The binding site on this anti-anti-sigma factor from Lentisphaerota is chemically mixed. Aliphatic side chains on helices and strands lie among carboxylates, amides and hydroxyls, so an antibody Fv has to cover nonpolar surface while finding partners for the polar groups it takes out of water. Nothing here is measured: the structures are predictions, and every judgement about binding is drawn from them.

Target sequence: MLLNISITSTGNEIRVKVAEQINFSNAAAFDQELLSVYGDTSKNIILDFTELDYISSAGLRSLIMCSKELAVNNKKLRCVLKKSSKIKNIFYLAGLYSVLNIEEI

Starting Fv: VH: EVQLVESGGDLVKPGGSLKLSCAASRFKVSGRVMSWVRQTPDKRLEWVATIYFDPDDKYYPDSVKGRFTISRDNAKNTLYLQMSSLRSEDTAMYYCARRVAKAFAYWGQGTSVTVSS VL: DVVMTQTPLSLPVSLGDQASISCRSSQSLVASNGKTWLHWYLQKPGQSPKVLMYKATNRASGVSDRFSGSGSGTDFTLKISRVEAEDLGVYFCSQSLGNLVTFGAGTKLELK

Backbone model:
């Protein structure tokens, strides 16, 4: 399954939107896409997961690595979910609410 | 699986112009940091252009500044290098590259430009 | 301009040897955030360059653990623990500290 991802820049923000799934077949691609953003910019990064239905453990590790890199400069990775999101429980169990700046809409 | 394919290299006379293209597949050029790097006949590498996330966020070395313009067309998923006022020292293999962590992580196969009278 | 100096320019080896390639910059490559913006590339005969190491010590995806990078500030080393035929080619270092990028002249790793 190909990764459904878009990256857009507006002002001092870069929005990374992922739809459908981050699964075992595309998790490596997701890791490279995130690295291409947080490795090359000081802009604020927003992960738009409002259309994301599943994220694998490899995908979660990529988020944690991105979060750790941003924390070096005292920044938190922002993430947007729907209140009805299926991945909220995965995020809770992985401890991501304590390391990400999560906004529910 | 990322692929970059350059085209448009040619033999041109000094003072001429040329536009290079780089077609990307398996990723979108929109929102990605893209560069052109050239390899001169003596095999040295020289970076010549980078376009960052914003369309106007572009950088060049002094050797090409004012003569070369990097751009992209998101609808065609294509990166460009417009070259003008070409000189013999611009003779090189021109590579399109995608940057990751400020390194040139993916390279195309190159397109050859020769500037000669 | 940041000048990158590689030594040696040519490194003859036998297969199975250790190899060591040096890269020196005219100014520190450590940014204010502590990152070291030094990268290594390998260009095999007849091929485009490929990223080998980024940020001095990090191997790119798919690169053998026979490769290791070290150094900080202005002096950097790439080591190959056991040279294989697929390692032959030209090694380039580069810096990306600011918005401008410069490369070393290259080190050709070749059989004796």
């Amino acid at each position: 399954m190909l990764l459904n991802i878009s990256i857009t820049s507006t002002g001092n923000e870069i929005r990374v939107k992922v739809a459908e799934q981050i699964n075992f077949s595309n998790a490596a691609a997701f890791d490279q896409e995130l690295l291409s953003v947080y490795g090359d910019t000081s802009k604020n990064i927003i992960l738009d997961f409002t259309e994301l239905d599943y994220i694998s453990s490899a995908g979660l590790r990529s988020l944690i690595m991105c979060s750790k890199e941003l924390a070096v400069n005292n920044k938190k990775l922002r993430c947007v979910l729907k209140k009805s999101s299926k991945i909220k429980n995965i995020f809770y169990l992985a401890g991501l609410y304590s390391v990400l700046n999560i906004e529910e809409i | 699986e990322v692929q970059l394919v350059e085209s448009g290299g040619d033999l041109v006379k000094p003072g001429g112009s040329l536009k290079l293209s780089c077609a990307a597949s398996r990723f979108k050029v929109s929102g990605r940091v893209m560069s052109w790097v050239r390899q001169t006949p003596d095999k040295r590498l020289e970076w010549v252009a980078t376009i960052y996330f914003d369309p106007d966020d572009k950088y060049y070395p002094d050797s090409v500044k004012g003569r070369f313009t990097i751009s992209r067309d998101n609808a065609k998923n294509t990166l460009y290098l417009q070259m003008s006022s070409l000189r013999s020292e611009d003779t090189a293999m021109y590579y399109c590259a995608r940057r990751v962590a400020k390194a040139f992580a993916y390279w195309g196969q190159g397109t050859s430009v020769t500037v000669s009278s | 301009d940041v000048v990158m100096t590689q030594t040696p320019l040519s490194l003859p080896v036998s297969l199975g040897d250790q190899a060591s390639i040096s890269c020196r910059s005219s100014q520190s490559l450590v940014a204010s955030n502590g990152k070291t913006w030094l990268h290594w590339y390998l260009q095999k005969p007849g091929q485009s360059p490929k990223v080998l190491m980024y940020k001095a010590t990090n191997r790119a995806s798919g690169v053998s653990d026979r490769f290791s990078g070290s150094g900080s500030g202005t002096d950097f080393t790439l080591k190959i623990s056991r040279v294989e035929a697929e390692d032959l080619g030209v090694y380039f270092c580069s810096q990306s500290l600011g918005n401008l990028v410069t490369f070393g002249a290259g080190t050709k790793l070749e059989l004796k």

Residues are numbered sequentially along each chain, not by an antibody scheme. Each mutant is built from and compared with the template, meaning the best design so far, which at first is the starting Fv.

## Heavy-chain A101V

Predicted affinity falls with A101V in CDR-H3. Heavy-chain Ala101 rests its methyl group against Leu35 on a target helix, but with valine the complex has no reliable modelled arrangement. Valine is also nonpolar, so its extra bulk close to the backbone is the likelier problem.

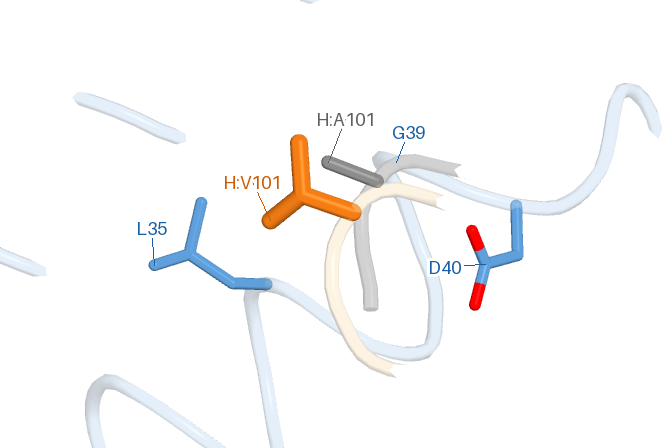
Heavy-chain A101V near target Leu35, Gly39 and Asp40, with the old side chain gray, the new one orange and target residues blue. Only one of the repeated predictions is pictured each time, with dashes for its possible hydrogen bonds; the text counts only contacts that most of the models share.

## Heavy-chain F53D

The CDR-H2 mutant F53D is a far poorer predicted binder. The ring of heavy-chain Phe53 lies against target Ile14, Asp40 and Thr41, where a strand meets a loop, and the mutant cannot be placed with confidence. Aspartate probably fails both by giving up that broad nonpolar contact and by bringing negative charge near Asp40.

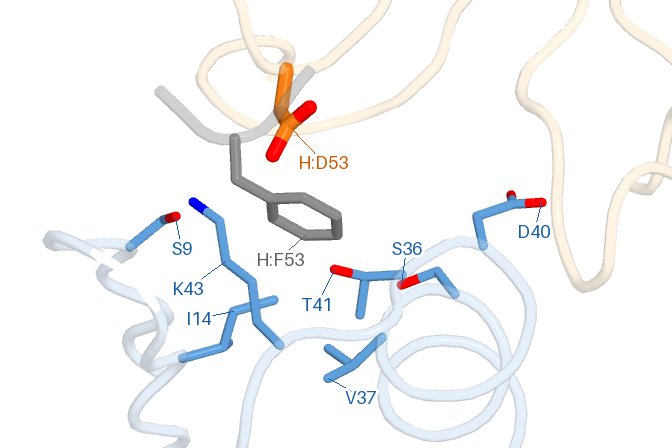
Heavy-chain F53D with target Ile14, Val37, Asp40, Thr41 and their neighbours.

## Heavy-chain R32T

With R32T in CDR-H1, predicted affinity falls sharply. Heavy-chain Arg32 packs against target Ile7 on a strand and forms a salt bridge with Glu33 on a helix. The threonine mutant has no dependable pose, plausibly because a short, neutral side chain cannot serve both partners.

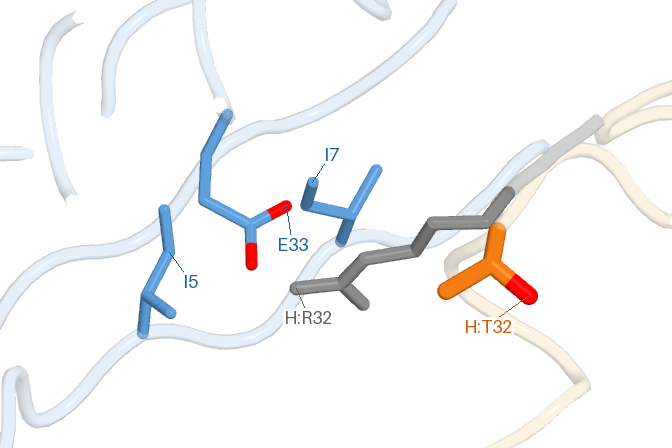
Heavy-chain R32T beside target Ile5, Ile7 and Glu33.

## Light-chain K35N

K35N in CDR-L1 gives a better predicted binder and becomes the template. The salt bridge from light-chain Lys35 to target Glu69 gives way to a hydrogen bond from asparagine to the same residue. Exposed salt bridges often yield little once desolvation and the ordering of a flexible lysine are paid for, so a short amide may satisfy this glutamate more cheaply.

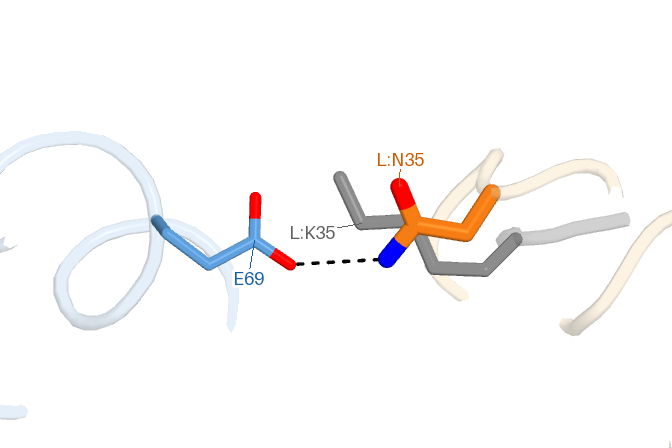
Light-chain K35N and target Glu69.

## Heavy-chain R99G

Predicted affinity falls steeply for R99G in CDR-H3. Heavy-chain Arg99 forms a salt bridge with Asp40 in a target loop, and with glycine no trustworthy pose emerges. Glycine removes the charge and may also loosen CDR-H3, and this mutant cannot separate the two effects.

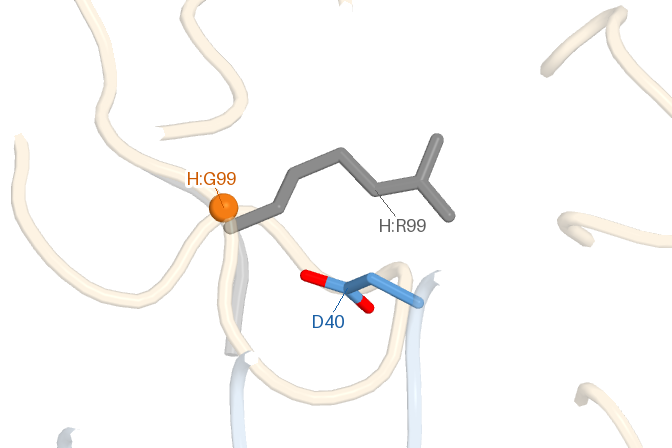
Heavy-chain R99G and target Asp40.

## Heavy-chain V100L

V100L, also in CDR-H3, makes a poorer predicted binder. Heavy-chain Val100 sits against target Leu35 and Ser36, whereas leucine keeps Ser36 but trades Leu35 for Gln32. Leucine branches one carbon farther from the backbone, which seems to move its bulk away from the more hydrophobic partner.

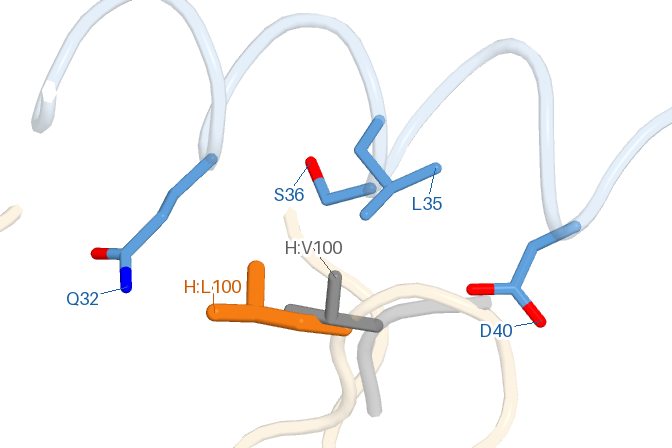
Heavy-chain V100L among target Gln32, Leu35, Ser36 and Asp40.

## Heavy-chain A105F

Predicted affinity rises with A105F in CDR-H3, and the replacement joins the template. Heavy-chain Ala105 has no consistent contact with the target, while phenylalanine reaches Gln32 and packs against it. The gain may come from covering more of this helix, although a large ring could also support the loop.

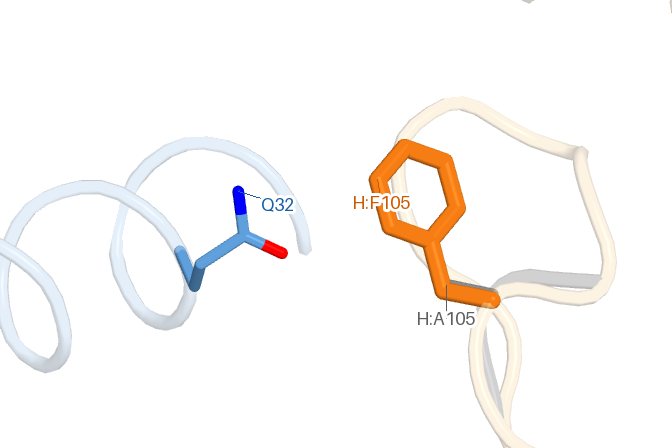
Heavy-chain A105F and target Gln32.

## Light-chain N33I

The CDR-L1 replacement N33I yields a poorer predicted binder. Light-chain Asn33 only brushes target Glu69, Val72 and Asn73. Isoleucine settles against Val72, but the hydrogen bond from light-chain Asn35 to Glu69 disappears. The new nonpolar contact apparently does not repay the disturbance to its neighbour.

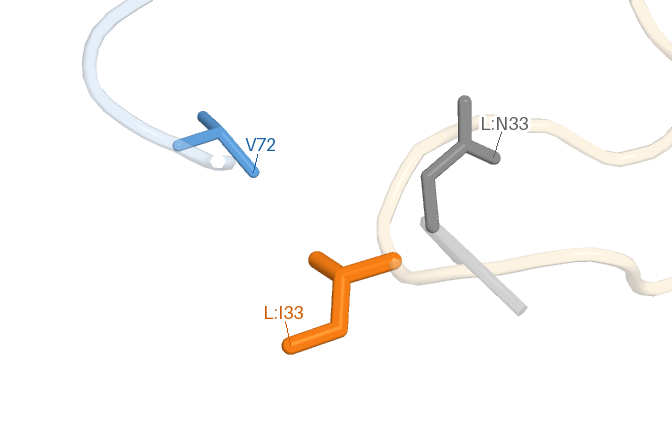
Light-chain N33I near target Val72, with the old binder laid onto the new pose.

## Light-chain Y54A

Predicted affinity falls when CDR-L2 carries Y54A. Light-chain Tyr54 packs against target Leu35, and alanine makes no lasting contact. Removing the ring presumably leaves part of this leucine uncovered, which suggests that the light chain helps CDR-H3 to bury it.

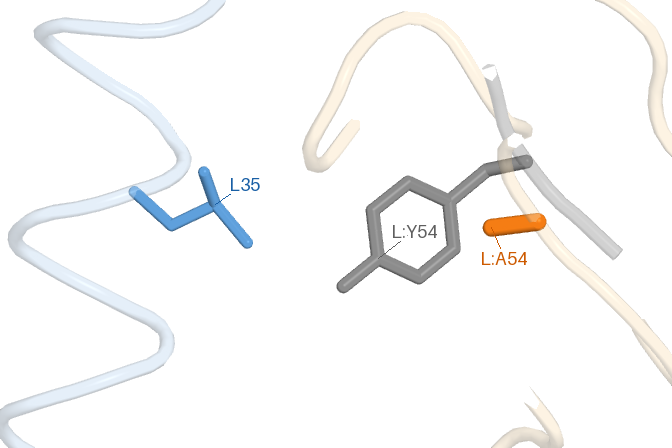
Light-chain Y54A and target Leu35.

## Heavy-chain G31N

G31N in CDR-H1 is a much poorer predicted binder. Heavy-chain Gly31 just grazes target Ile7, whereas asparagine hydrogen-bonds to the Ile7 backbone and packs against Ile7 and Thr8. Heavy-chain Lys102 also gains contact with Gly39. However, heavy-chain Ala101 and light-chain Tyr54 both lose Leu35, and heavy-chain Phe105 loses Gln32. Accommodating the amide at the strand seems to shift the Fv off the helix, so a locally attractive bond comes at a high price.

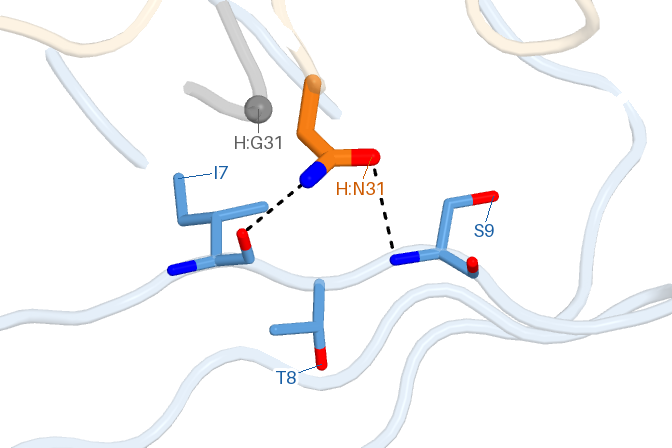
Heavy-chain G31N alongside target Ile7, Thr8 and Ser9.

## Light-chain W37T

Predicted affinity is essentially unchanged by the framework replacement W37T, and the template keeps tryptophan. Light-chain Trp37 only skims target Gly39, and threonine has no regular contact. Despite its size, this ring appears to contribute little to the interface.

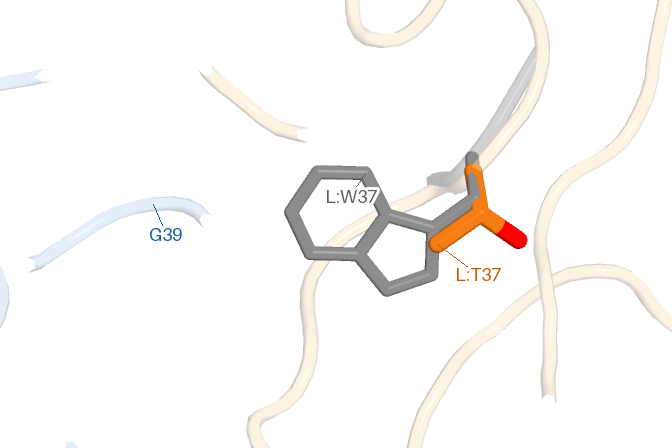
Light-chain W37T and target Gly39.

## Heavy-chain R32N

R32N produces a far poorer predicted binder. In place of the Ile7 packing and Glu33 salt bridge of heavy-chain Arg32, the mutant has no credible docked arrangement. Asparagine can donate hydrogen bonds, but like threonine it is short and uncharged, so polarity alone does not seem to be enough.

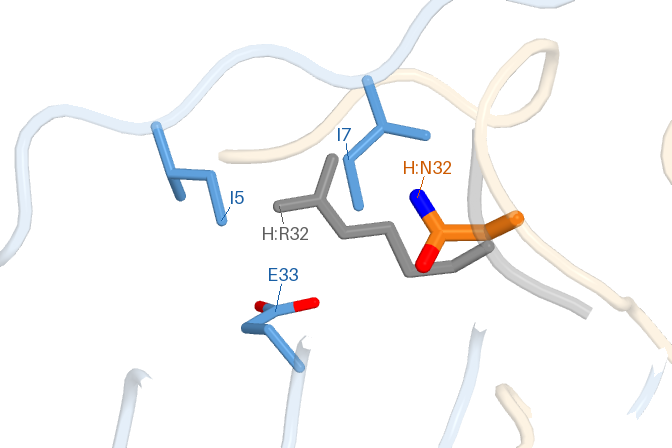
Heavy-chain R32N beside target Ile5, Ile7 and Glu33.

## Heavy-chain Y52R

With Y52R in CDR-H2, predicted affinity rises, and this mutant is the new template. Heavy-chain Tyr52 hardly meets target Asp40, while arginine forms a salt bridge with its side chain and a hydrogen bond with its backbone. Heavy-chain Val33 loses its packing on Asp40, and heavy-chain Lys102 loses a backbone hydrogen bond to it. A guanidinium group that engages both parts of the aspartate appears to be worth more than the contacts it displaces.

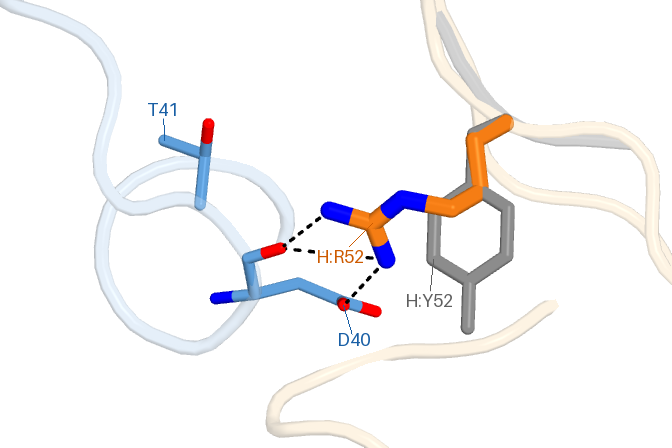
Heavy-chain Y52R with target Asp40 and Thr41.

## Heavy-chain G31A/V100I

The double mutant G31A/V100I is a better predicted binder, and both replacements are carried forward. Heavy-chain Ala31 packs against target Ile7, which glycine scarcely reaches. Heavy-chain Ile100 retains valine's contacts with Leu35 and Ser36 and adds Gln32. At Gln32, packing from heavy-chain Tyr106 appears while that from heavy-chain Phe105 is lost.

Neither replacement is tested alone, so the credit cannot be assigned. A methyl group at position 31 may fit where the larger asparagine disturbs the pose. Isoleucine, unlike leucine, keeps valine's branch next to the backbone, which may let it extend without leaving Leu35.

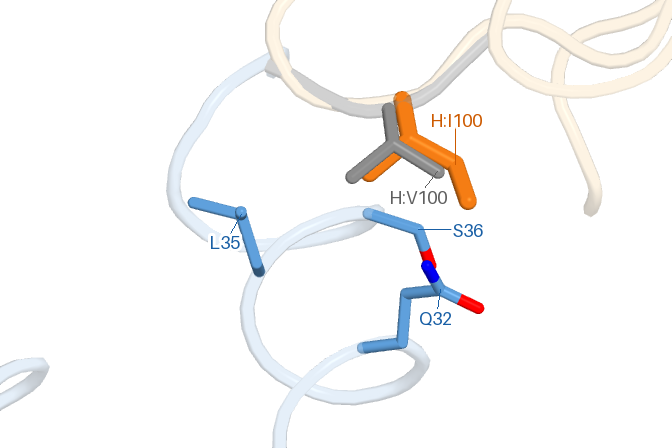
Heavy-chain V100I against target Gln32, Leu35 and Ser36.

## Heavy-chain A101E

Predicted affinity falls with A101E. Glutamate at heavy-chain position 101 still touches target Leu35, as alanine does, but light-chain Tyr54 loses that leucine and light-chain Asn35 loses its hydrogen bond to Glu69. Taken with the valine result, this suggests little room for more than a methyl group. A carboxylate beside leucine may add a further cost.

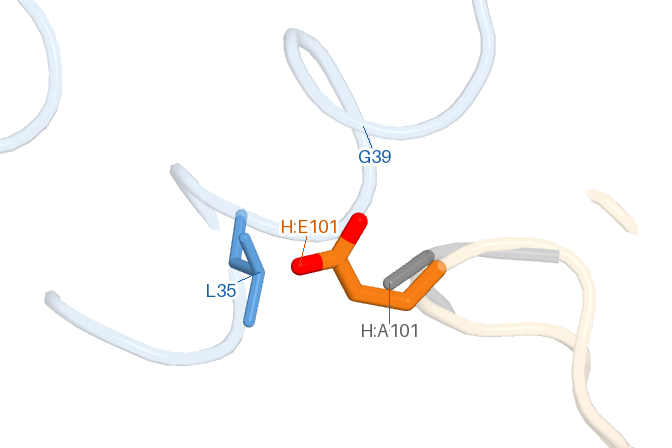
Heavy-chain A101E near target Leu35 and Gly39.

## Heavy-chain R32K

R32K keeps the positive charge yet gives a poorer predicted binder. Lysine makes only glancing contact with target Ile7 and Glu33, both of which heavy-chain Arg32 engages, and heavy-chain Phe53 loses the packing it has on Val37 in the template. The loss is milder than with threonine or asparagine. Charge and length probably help, but the reach and flat guanidinium of arginine seem to fit best.

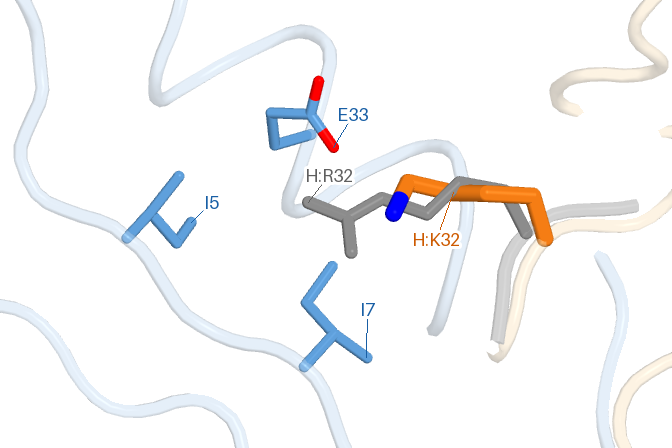
Heavy-chain R32K beside target Ile5, Ile7 and Glu33.

## Light-chain N33R

N33R leaves predicted affinity about level and is not carried forward. Where light-chain Asn33 lightly touches target Glu69, Val72 and Asn73, arginine packs against Asn73 but brings its charge close to Lys75. The added contact and the repulsion may roughly cancel.

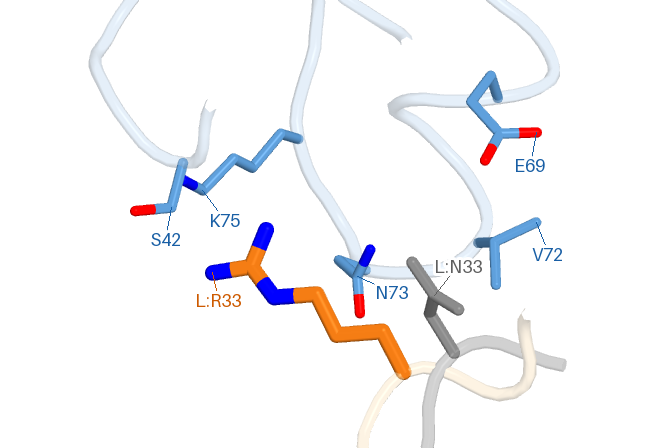
Light-chain N33R near target Glu69, Val72, Asn73 and Lys75.

## The resulting Fv

The best design combines heavy-chain G31A/Y52R/V100I/A105F with light-chain K35N. It is a far better predicted binder than the starting Fv, and its interface is modelled with confidence.

Final Fv: VH: EVQLVESGGDLVKPGGSLKLSCAASRFKVSARVMSWVRQTPDKRLEWVATIRFDPDDKYYPDSVKGRFTISRDNAKNTLYLQMSSLRSEDTAMYYCARRIAKAFFYWGQGTSVTVSS VL: DVVMTQTPLSLPVSLGDQASISCRSSQSLVASNGNTWLHWYLQKPGQSPKVLMYKATNRASGVSDRFSGSGSGTDFTLKISRVEAEDLGVYFCSQSLGNLVTFGAGTKLELK

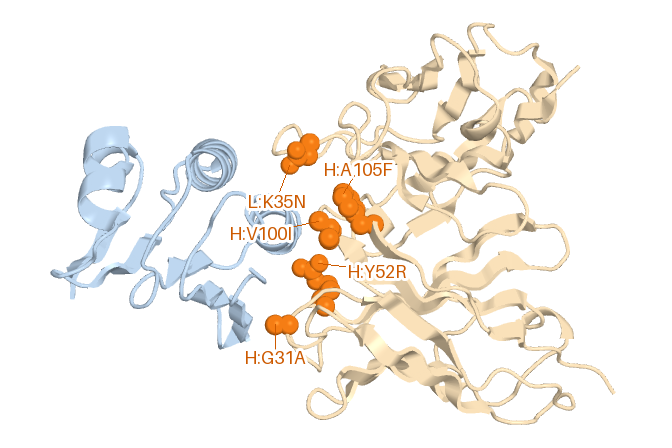
The whole final complex, with the target pale blue, the binder pale orange and side chains that differ from the start shown as orange spheres.

## What the target wants from a binder

The predictions favor arginine opposite the target's central carboxylates. Heavy-chain Arg32 and Arg98 pair with Glu33, and heavy-chain Arg52 and Arg99 with Asp40. Heavy-chain Asp54 complements Lys43 and Ser9, though neither it nor Arg98 is varied. At target Glu69, asparagine at light-chain position 35 is preferred to lysine.

Nonpolar contacts are favored when their shape fits. Target Leu35 takes a small alanine at heavy-chain 101, a beta-branched side chain at heavy-chain 100 and the ring of light-chain Tyr54. The patch around Ile14 and Val37 suits heavy-chain Phe53, and Ile7 accommodates alanine at heavy-chain 31. Heavy-chain Tyr106 hydrogen-bonds to and packs against Gln32. Phenylalanine at heavy-chain 105 helps when introduced, though it no longer packs on Gln32 in the final model.

The predictions argue against shortening heavy-chain Arg32 or Arg99, putting a carboxylate at heavy-chain 53, enlarging heavy-chain Ala101, or stripping the ring from light-chain Tyr54. They also disfavor a new contact bought at the cost of the hold on Leu35 or Glu69, as with asparagine at heavy-chain 31, leucine at heavy-chain 100 and isoleucine at light-chain 33.